# Editing a minibinder against a NUDIX domain-containing protein

The target is a NUDIX domain-containing protein from a Dehalococcoidia bacterium.

Target sequence: MTEDAARSQPPMFVVNVEAFVWRESDGRYLMLQRGASEEIAPGTLVPPGGKLELDDPREDTLARLLRREVLEEAGVEVTDARLAESKVFDGSFNGSPLPILDLVFWCRWVSGEPRAADPEEVASLEWLSPEEIRADPRTMEWTRASLDLVEAVRPR

Starting binder: MSAEEIDRQFRESLRLVNEQSREAVRRQRAAAEAGDDERFRKYTKLIGILAEQYDVIYEAYMRHRQ

This is the structural model for those sequences.
């Protein structure tokens, strides 16, 4: 090799998905309250979600990840995922900075009654209308912004 | 103050706000179990305030590390 340009290390991101789970019968989304054991933003009202793991499927990865996370956290089955938002924000993992690629989806509730797998991680599960979500004191501005984008991609 | 010492102070501030948030969640859930609507609303609002405080400190911390 005649040119030794310094190679930068590959960028590494945590990949996170969020699922706004739509119940068509009454036009409500499944929201969860983050439990007391959560490291970031305990008590806030958020859609179900979670991080991509190394053993997640290699094909149709995001839709399958989203179904897994919703099932694990809330006990419901979903389908028809539609990407509404992608954003990067600064995060940390085990005290070290690591950027997060956050992907927010609309998806359709198929079956199952919401149930928290771990009450220390999920303090409540609630079916809420868009208006109720926006008005709730537990809802942060970024969640309101994500809901607006989700509503824009909801099938008509 | 050293960069390491500033980093530690940011992390301690975030930890303390999180402890307040966890306690607010516990009290909110206890109020729900007791049917105490006034306390439930009080702690629900406090949860929102504490989450905003965490976000402000966290954003400042990320700027410091850059």
């Amino acid at each position: 090799m005649t040119e030794d340009a310094a190679r930068s290390q590959p960028p590494m991101f945590v990949v996170n998905v969020e699922a706004f789970v739509w119940r068509e019968s009454d036009g409500r989304y499944l929201m969860l309250q983050r439990g007391a054991s959560e490291e970031i933003a305990p008590g806030t009202l958020v859609p179900p979600g979670g991080k991509l793991e190394l053993d997640d499927p290699r094909e149709d990865t995001l839709a399958r990840l989203l179904r897994r996370e919703v099932l694990e956290e809330a006990g419901v089955e979903v389908t028809d995922a539609r990407l509404a938002e992608s954003k990067v924000f600064d995060g940390s993992f085990n005290g070290s900075p690591l950027p997060i690629l956050d992907l927010v989806f609309w998806c359709r509730w198929v079956s199952g009654e919401p149930r928290a797998a771990d009450p220390e991680e999920v303090a409540s599960l609630e079916w809420l209308s868009p208006e109720e979500i926006r008005a709730d004191p537990r809802t942060m501005e970024w969640t309101r912004a994500s809901l607006d984008l989700v509503e824009a991609v909801r099938p008509r | 103050m050293s960069a390491e010492e500033i980093d530690r102070q940011f992390r301690e501030s975030l930890r303390l706000v999180n402890e307040q948030s966890r306690e607010a969640v516990r009290r909110q859930r206890a109020a729900a179990e007791a049917g105490d609507d006034e306390r439930f609303r009080k702690y629900t609002k406090l949860i929102g305030i504490l989450a905003e405080q965490y976000d402000v400190i966290y954003e400042a911390y990320m700027r410091h590390r850059q």

All structures and binding outcomes here are computed, not measured.

## R26K/Y58E

What does R26K/Y58E, with one edit in each binder helix, do to the starting design?

It is predicted to weaken binding greatly. Y58 hydrogen-bonds to the backbone of target D90, whereas E58 only grazes target W142. K26 leans more on target A36, but the binder shifts and its R29 leaves target A123. Losing the tyrosine is a plausible cause, though neither edit is isolated.

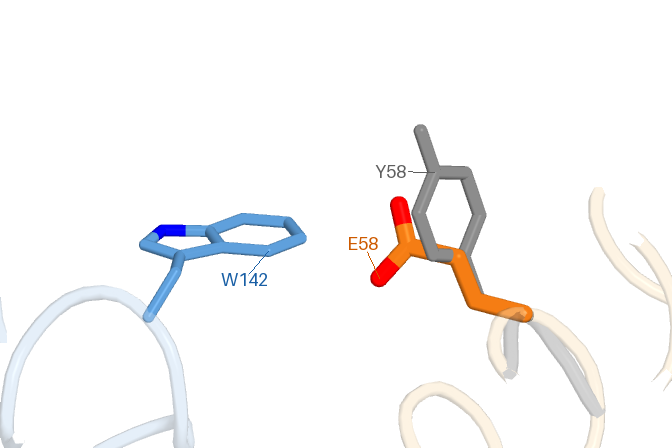
Y58E near target W142, with the old binder laid onto the new pose (old side chain gray, new orange, target blue). These views use one predicted model apiece and draw its polar contacts as dashes; the description keeps to bonds found in a majority of the models.

## S21M/R22K

How do the adjacent first-helix edits S21M/R22K fare?

This candidate ranks better and becomes the baseline. S21 touches target P42, while the longer, nonpolar M21 covers target A41 too. K22 keeps target P42 but gives up arginine's backbone hydrogen bonds to target A36 and E38. Elsewhere, binder N18 gains target I40 and binder R29 loses target A123. Added hydrophobic contact may outweigh the lost bonds.

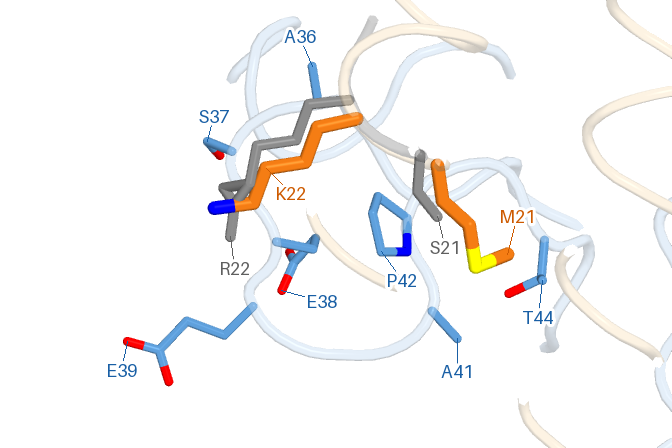
S21M/R22K beside target A36, E38, A41 and P42.

## Q28K/G48L

What follows from Q28K/G48L, which adds a charge to the first helix and bulk to the second?

The modelled interface deteriorates sharply, and the binder cannot be placed reliably. In the baseline, Q28 hydrogen-bonds to target Q33 and G48 skims target P137. Lysine may be a poor substitute for the amide, or leucine may crowd a gap that suits glycine.

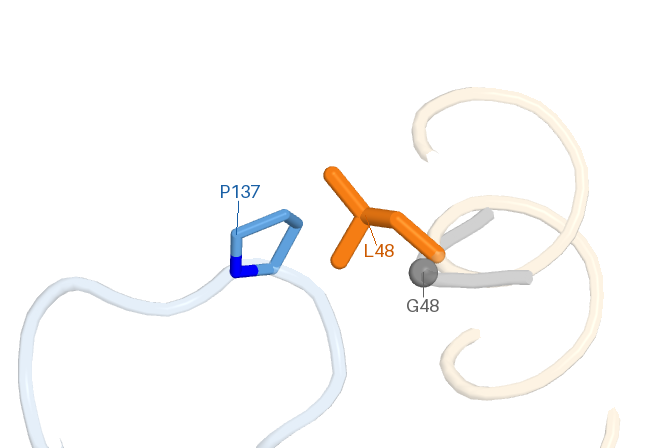
G48L near target P137, with the variant laid onto the earlier pose.

## K22S/T44E

How does K22S/T44E, a shorter side chain in the first helix and an acid in the second, compare?

It is predicted to bind more weakly. S22 retains target P42 and adds a hydrogen bond to the backbone of target A36. Binder T44 rests against target R138, but E44 hardly meets it despite their opposite charges. That loosened contact may be the cost.

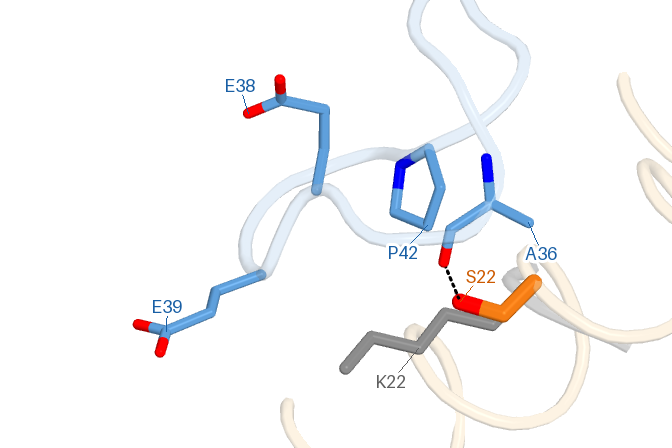
K22S among target A36, E38, E39 and P42.

## I47M/A51M

What happens when I47M/A51M puts two methionines in the second helix?

The candidate ranks far worse, with no dependable placement. Baseline I47 lies against target G43, and binder A51 against target M140. Longer side chains may not fit where the helix approaches so closely, though either edit could be responsible.

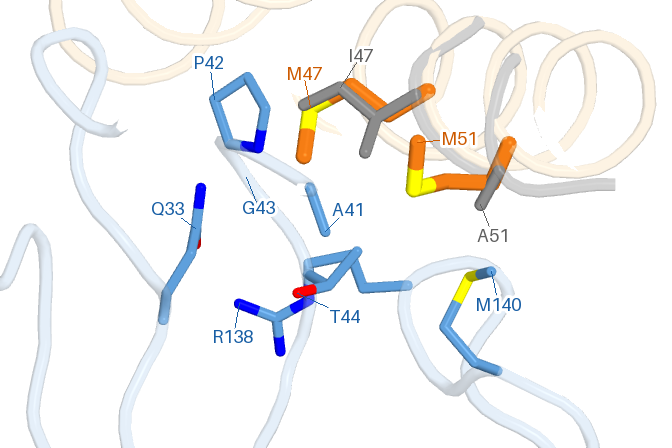
I47M/A51M near target G43, R138 and M140.

## K22I/Q28T

How does the first helix respond to the branched side chains of K22I/Q28T?

Binding is predicted to weaken greatly, and the bound arrangement becomes uncertain. K22 meets target P42 in the baseline, and Q28 bonds to target Q33. Threonine may be too short for that bond, and both new residues branch near the backbone, which helices tend to disfavor.

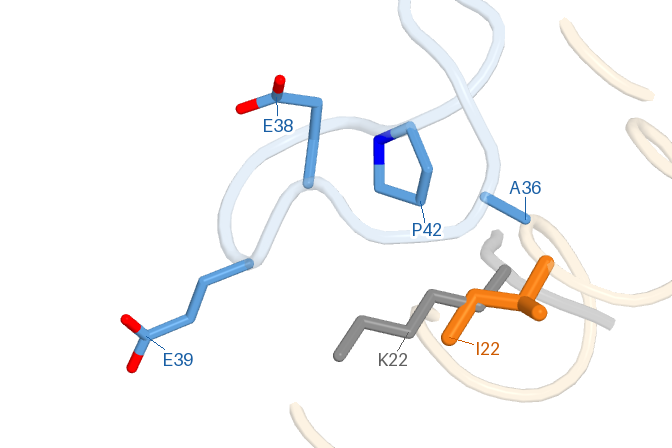
K22I with target A36, E38, E39 and P42.

## R26Q/I47N

What is the effect of R26Q/I47N, which gives each helix an amide?

The modelled interface deteriorates. Q26 settles against target A36, while N47 trades target G43 for R138. Binder A51 and D55 gain contact with target R138 and M140 respectively, but binder N18 loses target P42. The new contacts apparently cannot replace the original fit along target P42 and G43.

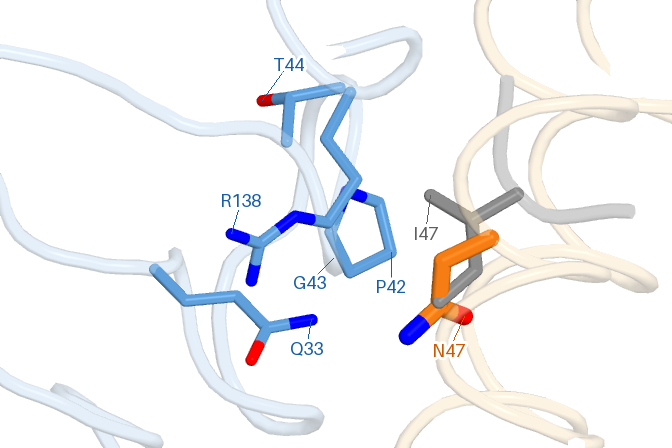
I47N near target P42, G43 and R138.

## K22R/M62Y

Where does K22R/M62Y rank, with arginine restored and a ring added late in the second helix?

It ranks about level with the baseline, which stays. R22 regains target A36 and a hydrogen bond to the backbone of target E38. M62 sits against target D90, which Y62 only brushes. The effects may be small, or may cancel.

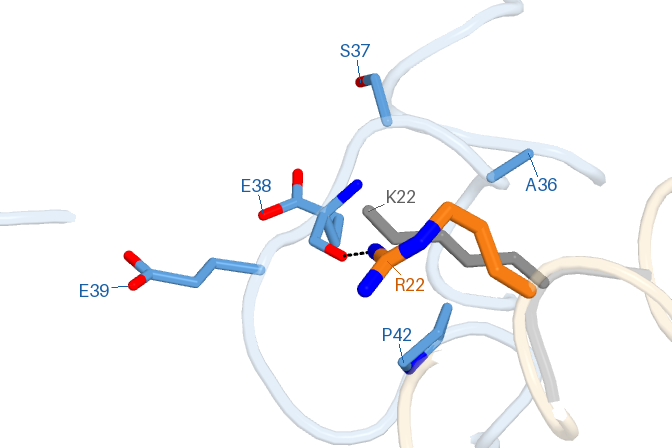
K22R beside target A36, S37, E38, E39 and P42.

## K22R/I47L

What about K22R/I47L, pairing that arginine with an isomer in the second helix?

This pair is predicted to bind more weakly. R22 bonds to the backbone of target A36 and E38, and L47 touches target G43 as I47 does, so the contacts do not explain the decline. Since the previous candidate tolerates R22, isoleucine's particular shape may matter.

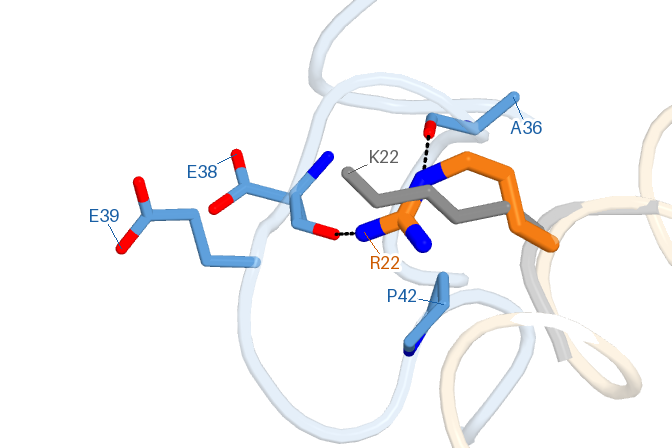
K22R against target A36, E38, E39 and P42.

## K22I/M62H

How does K22I/M62H fare, making the first helix less polar and the second more so?

It ranks far worse. I22 contacts target A36 and P42, and H62 adds a hydrogen bond to target D90, while binder N18 loses target I40. These changes hardly account for so large a drop, but K22I is shared with an earlier steep decline, making it a suspect.

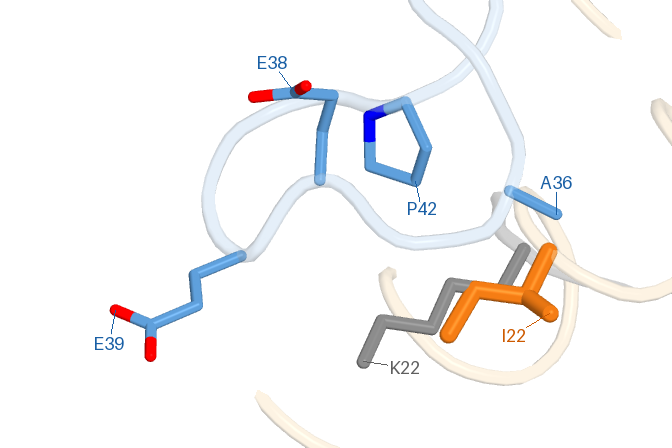
K22I near target A36, E38, E39 and P42.

## M21Y/Y54N

What if M21Y/Y54N adds a tyrosine to the first helix and removes one from the second?

Predicted binding is much weaker, and no trustworthy pose emerges. Baseline M21 covers target A41 and P42, while binder Y54 lies against target M140 and W142. Asparagine probably cannot replace a ring on that hydrophobic surface, though Y21 may also fit poorly.

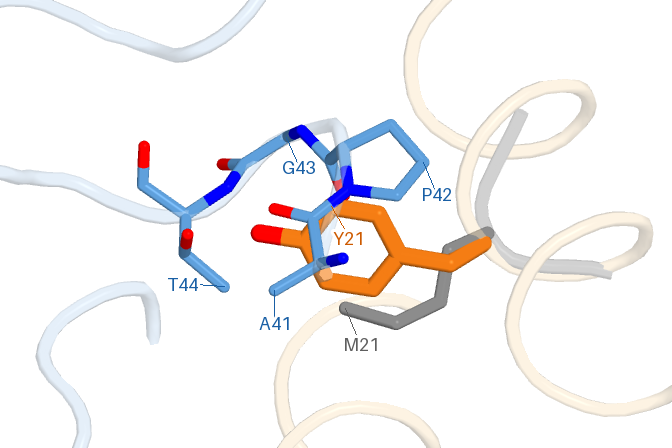
M21Y near target A41, P42, G43 and T44, with the variant laid onto the earlier pose.

## N18W/M21F

What do the two aromatic rings of N18W/M21F do in the first helix?

The modelled interface deteriorates severely, leaving the binder's position unresolved. Baseline N18 hydrogen-bonds to the backbone of target E39 and A41 and touches target I40 and P42. Bulky tryptophan cannot mimic that small amide, which both donates and accepts hydrogen bonds. F21 could also disturb methionine's site at target A41 and P42.

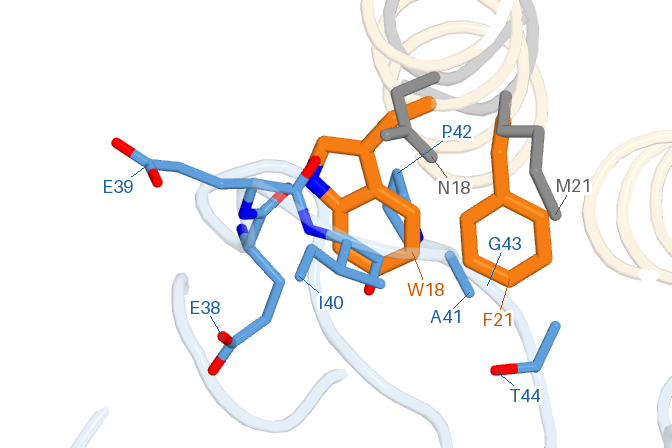
N18W/M21F along target E38 to T44, with the variant laid onto the earlier pose.

## M21F/M62N

How does M21F/M62N rank, with the same phenylalanine and a small polar residue late in the second helix?

Predicted binding is essentially unchanged, and the baseline stands. F21 keeps target A41 and P42 and reaches target T44, while N62 lets go of target D90. Binder V25 gains target G43, binder I47 gains target R138, and binder N18 loses target P42. Tolerance of F21 here points toward N18W as the previous candidate's problem.

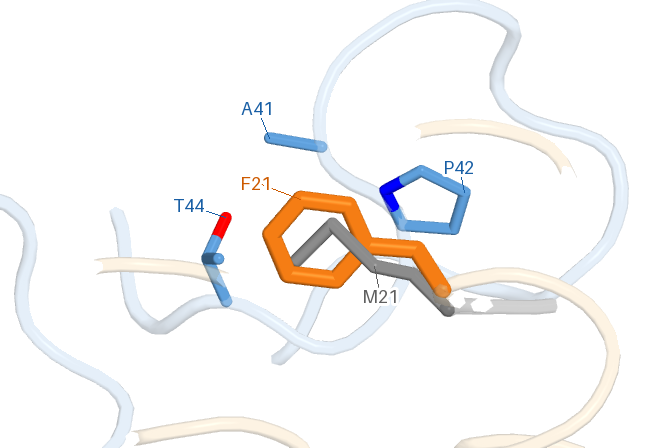
M21F beside target A41, P42 and T44.

## A51G/D55E

What comes of A51G/D55E, which trims one second-helix side chain and lengthens another?

The candidate is predicted to bind more tightly and becomes the baseline. D55 only skims target M140 and W142. E55 lies along target M140, E141 and W142, hydrogen-bonding to the backbone of the last two and to the tryptophan side chain. G51 largely releases target M140, and binder Y54 gains target I40. Glutamate's extra reach probably helps, although glycine may contribute by making room.

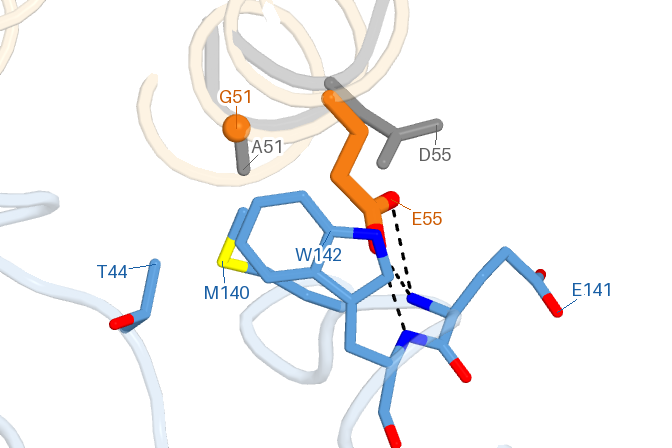
A51G/D55E with target T44, M140, E141 and W142.

## V25T/H64F

What does V25T/H64F change, with a hydroxyl in the first helix and phenylalanine near the binder's end?

The ranking stays about the same, so neither edit is kept. V25 contacts target A36 and P42; T25 contacts target A36 and G43 and bonds to the backbone of target P42 and G43. Binder R29 gains a bond to target Q33, while neither H64 nor F64 steadily engages the target. The new bonds may merely repay the cost of shedding water.

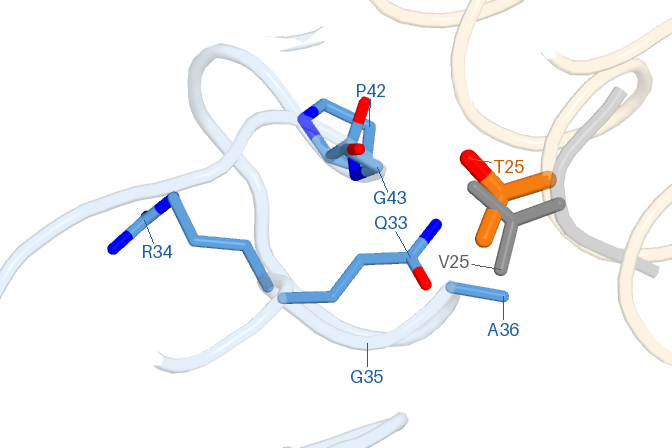
V25T among target Q33, A36, P42 and G43.

## K22R/I49E

How does K22R/I49E compare, combining the first-helix arginine with a second-helix acid?

Predicted binding holds roughly steady, and the baseline remains. In this baseline, K22 touches target P42 and forms a salt bridge with target E39. R22 exchanges the bridge for contact with target A36 and a backbone bond to target E38, apparently an even trade. Binder position 49 makes no lasting contact either way.

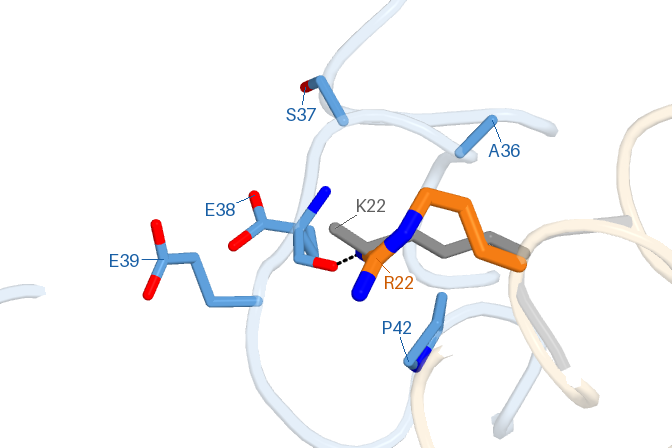
K22R near target A36, S37, E38, E39 and P42.

## K22I/I47S

What if K22I/I47S adds an isoleucine to the first helix and removes one from the second?

The result ranks far worse and has no reliable bound arrangement. I22 cannot form lysine's salt bridge with target E39, and S47 offers little nonpolar surface to target G43. Either loss could matter, as earlier candidates cast doubt on both K22I and replacing I47.

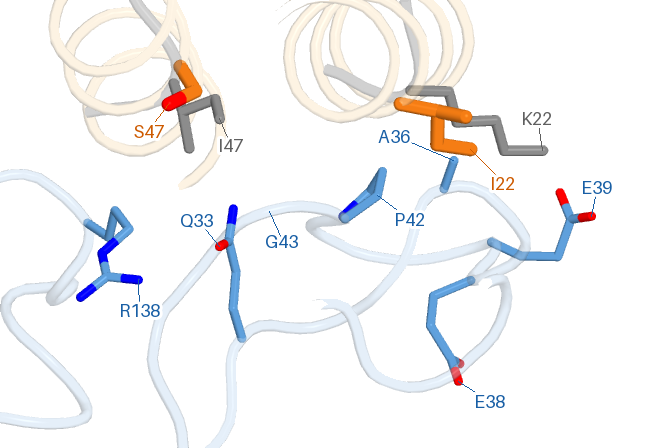
K22I/I47S near target E39, P42, G43 and R138, with the variant laid onto the earlier pose.

## K22R/R29I

Where does the first-helix pair K22R/R29I rank?

It ranks about the same and is not carried forward. R22 again swaps the salt bridge with target E39 for target A36 and the backbone of target E38. Neither R29 nor I29 holds a steady contact, which may explain the indifference.

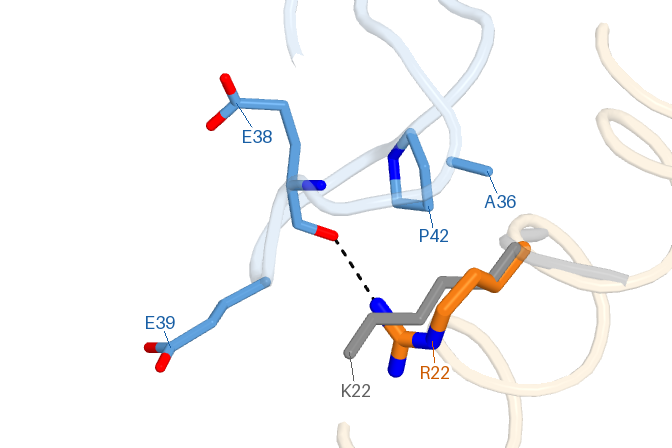
K22R with target A36, E38, E39 and P42.

## S21M/R22K/A51G/D55E together

The best design overall carries these four edits, ranks better than the start and has a confidently predicted interface.

Final binder: MSAEEIDRQFRESLRLVNEQMKEAVRRQRAAAEAGDDERFRKYTKLIGILGEQYEVIYEAYMRHRQ

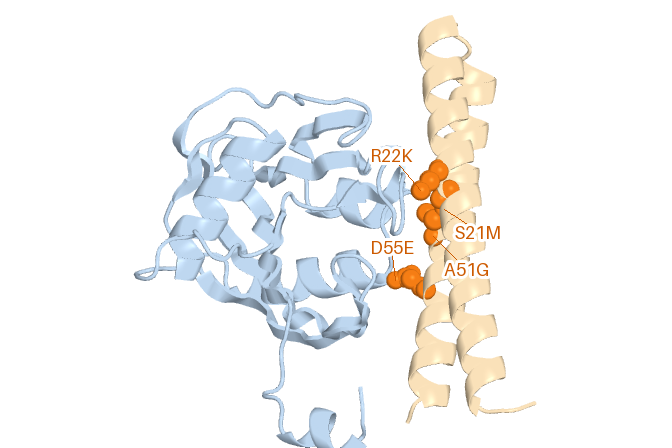
The final complex, with the target pale blue, the binder pale orange and side chains that differ from the start as orange spheres.

In the binder's first helix, the predictions favor a small amide, N18, for the backbone of target E39 and A41, and methionine or phenylalanine at 21 over target A41 and P42. Position 22 suits a long cation, either lysine or arginine. Valine or threonine serves at 25, and Q28 supplies a hydrogen bond to target Q33.

In the second helix, they favor binder T44 against target R138, I47 against target G43, and small residues at 48 and 51. Aromatic Y54 and the long acid E55 engage target M140 and W142, while Y58 bonds to the backbone of target D90. Binder R65 forms a salt bridge with that aspartate, though its contribution is untested. Binder positions 29, 49 and 64 appear permissive, and 62 tolerates tyrosine or asparagine.

The predictions disfavor isoleucine at 22, bulk at 18, 48 or 51, and replacing binder Q28, T44, I47, Y54 or Y58. Because every edit comes paired with another, these single-position preferences remain inferences.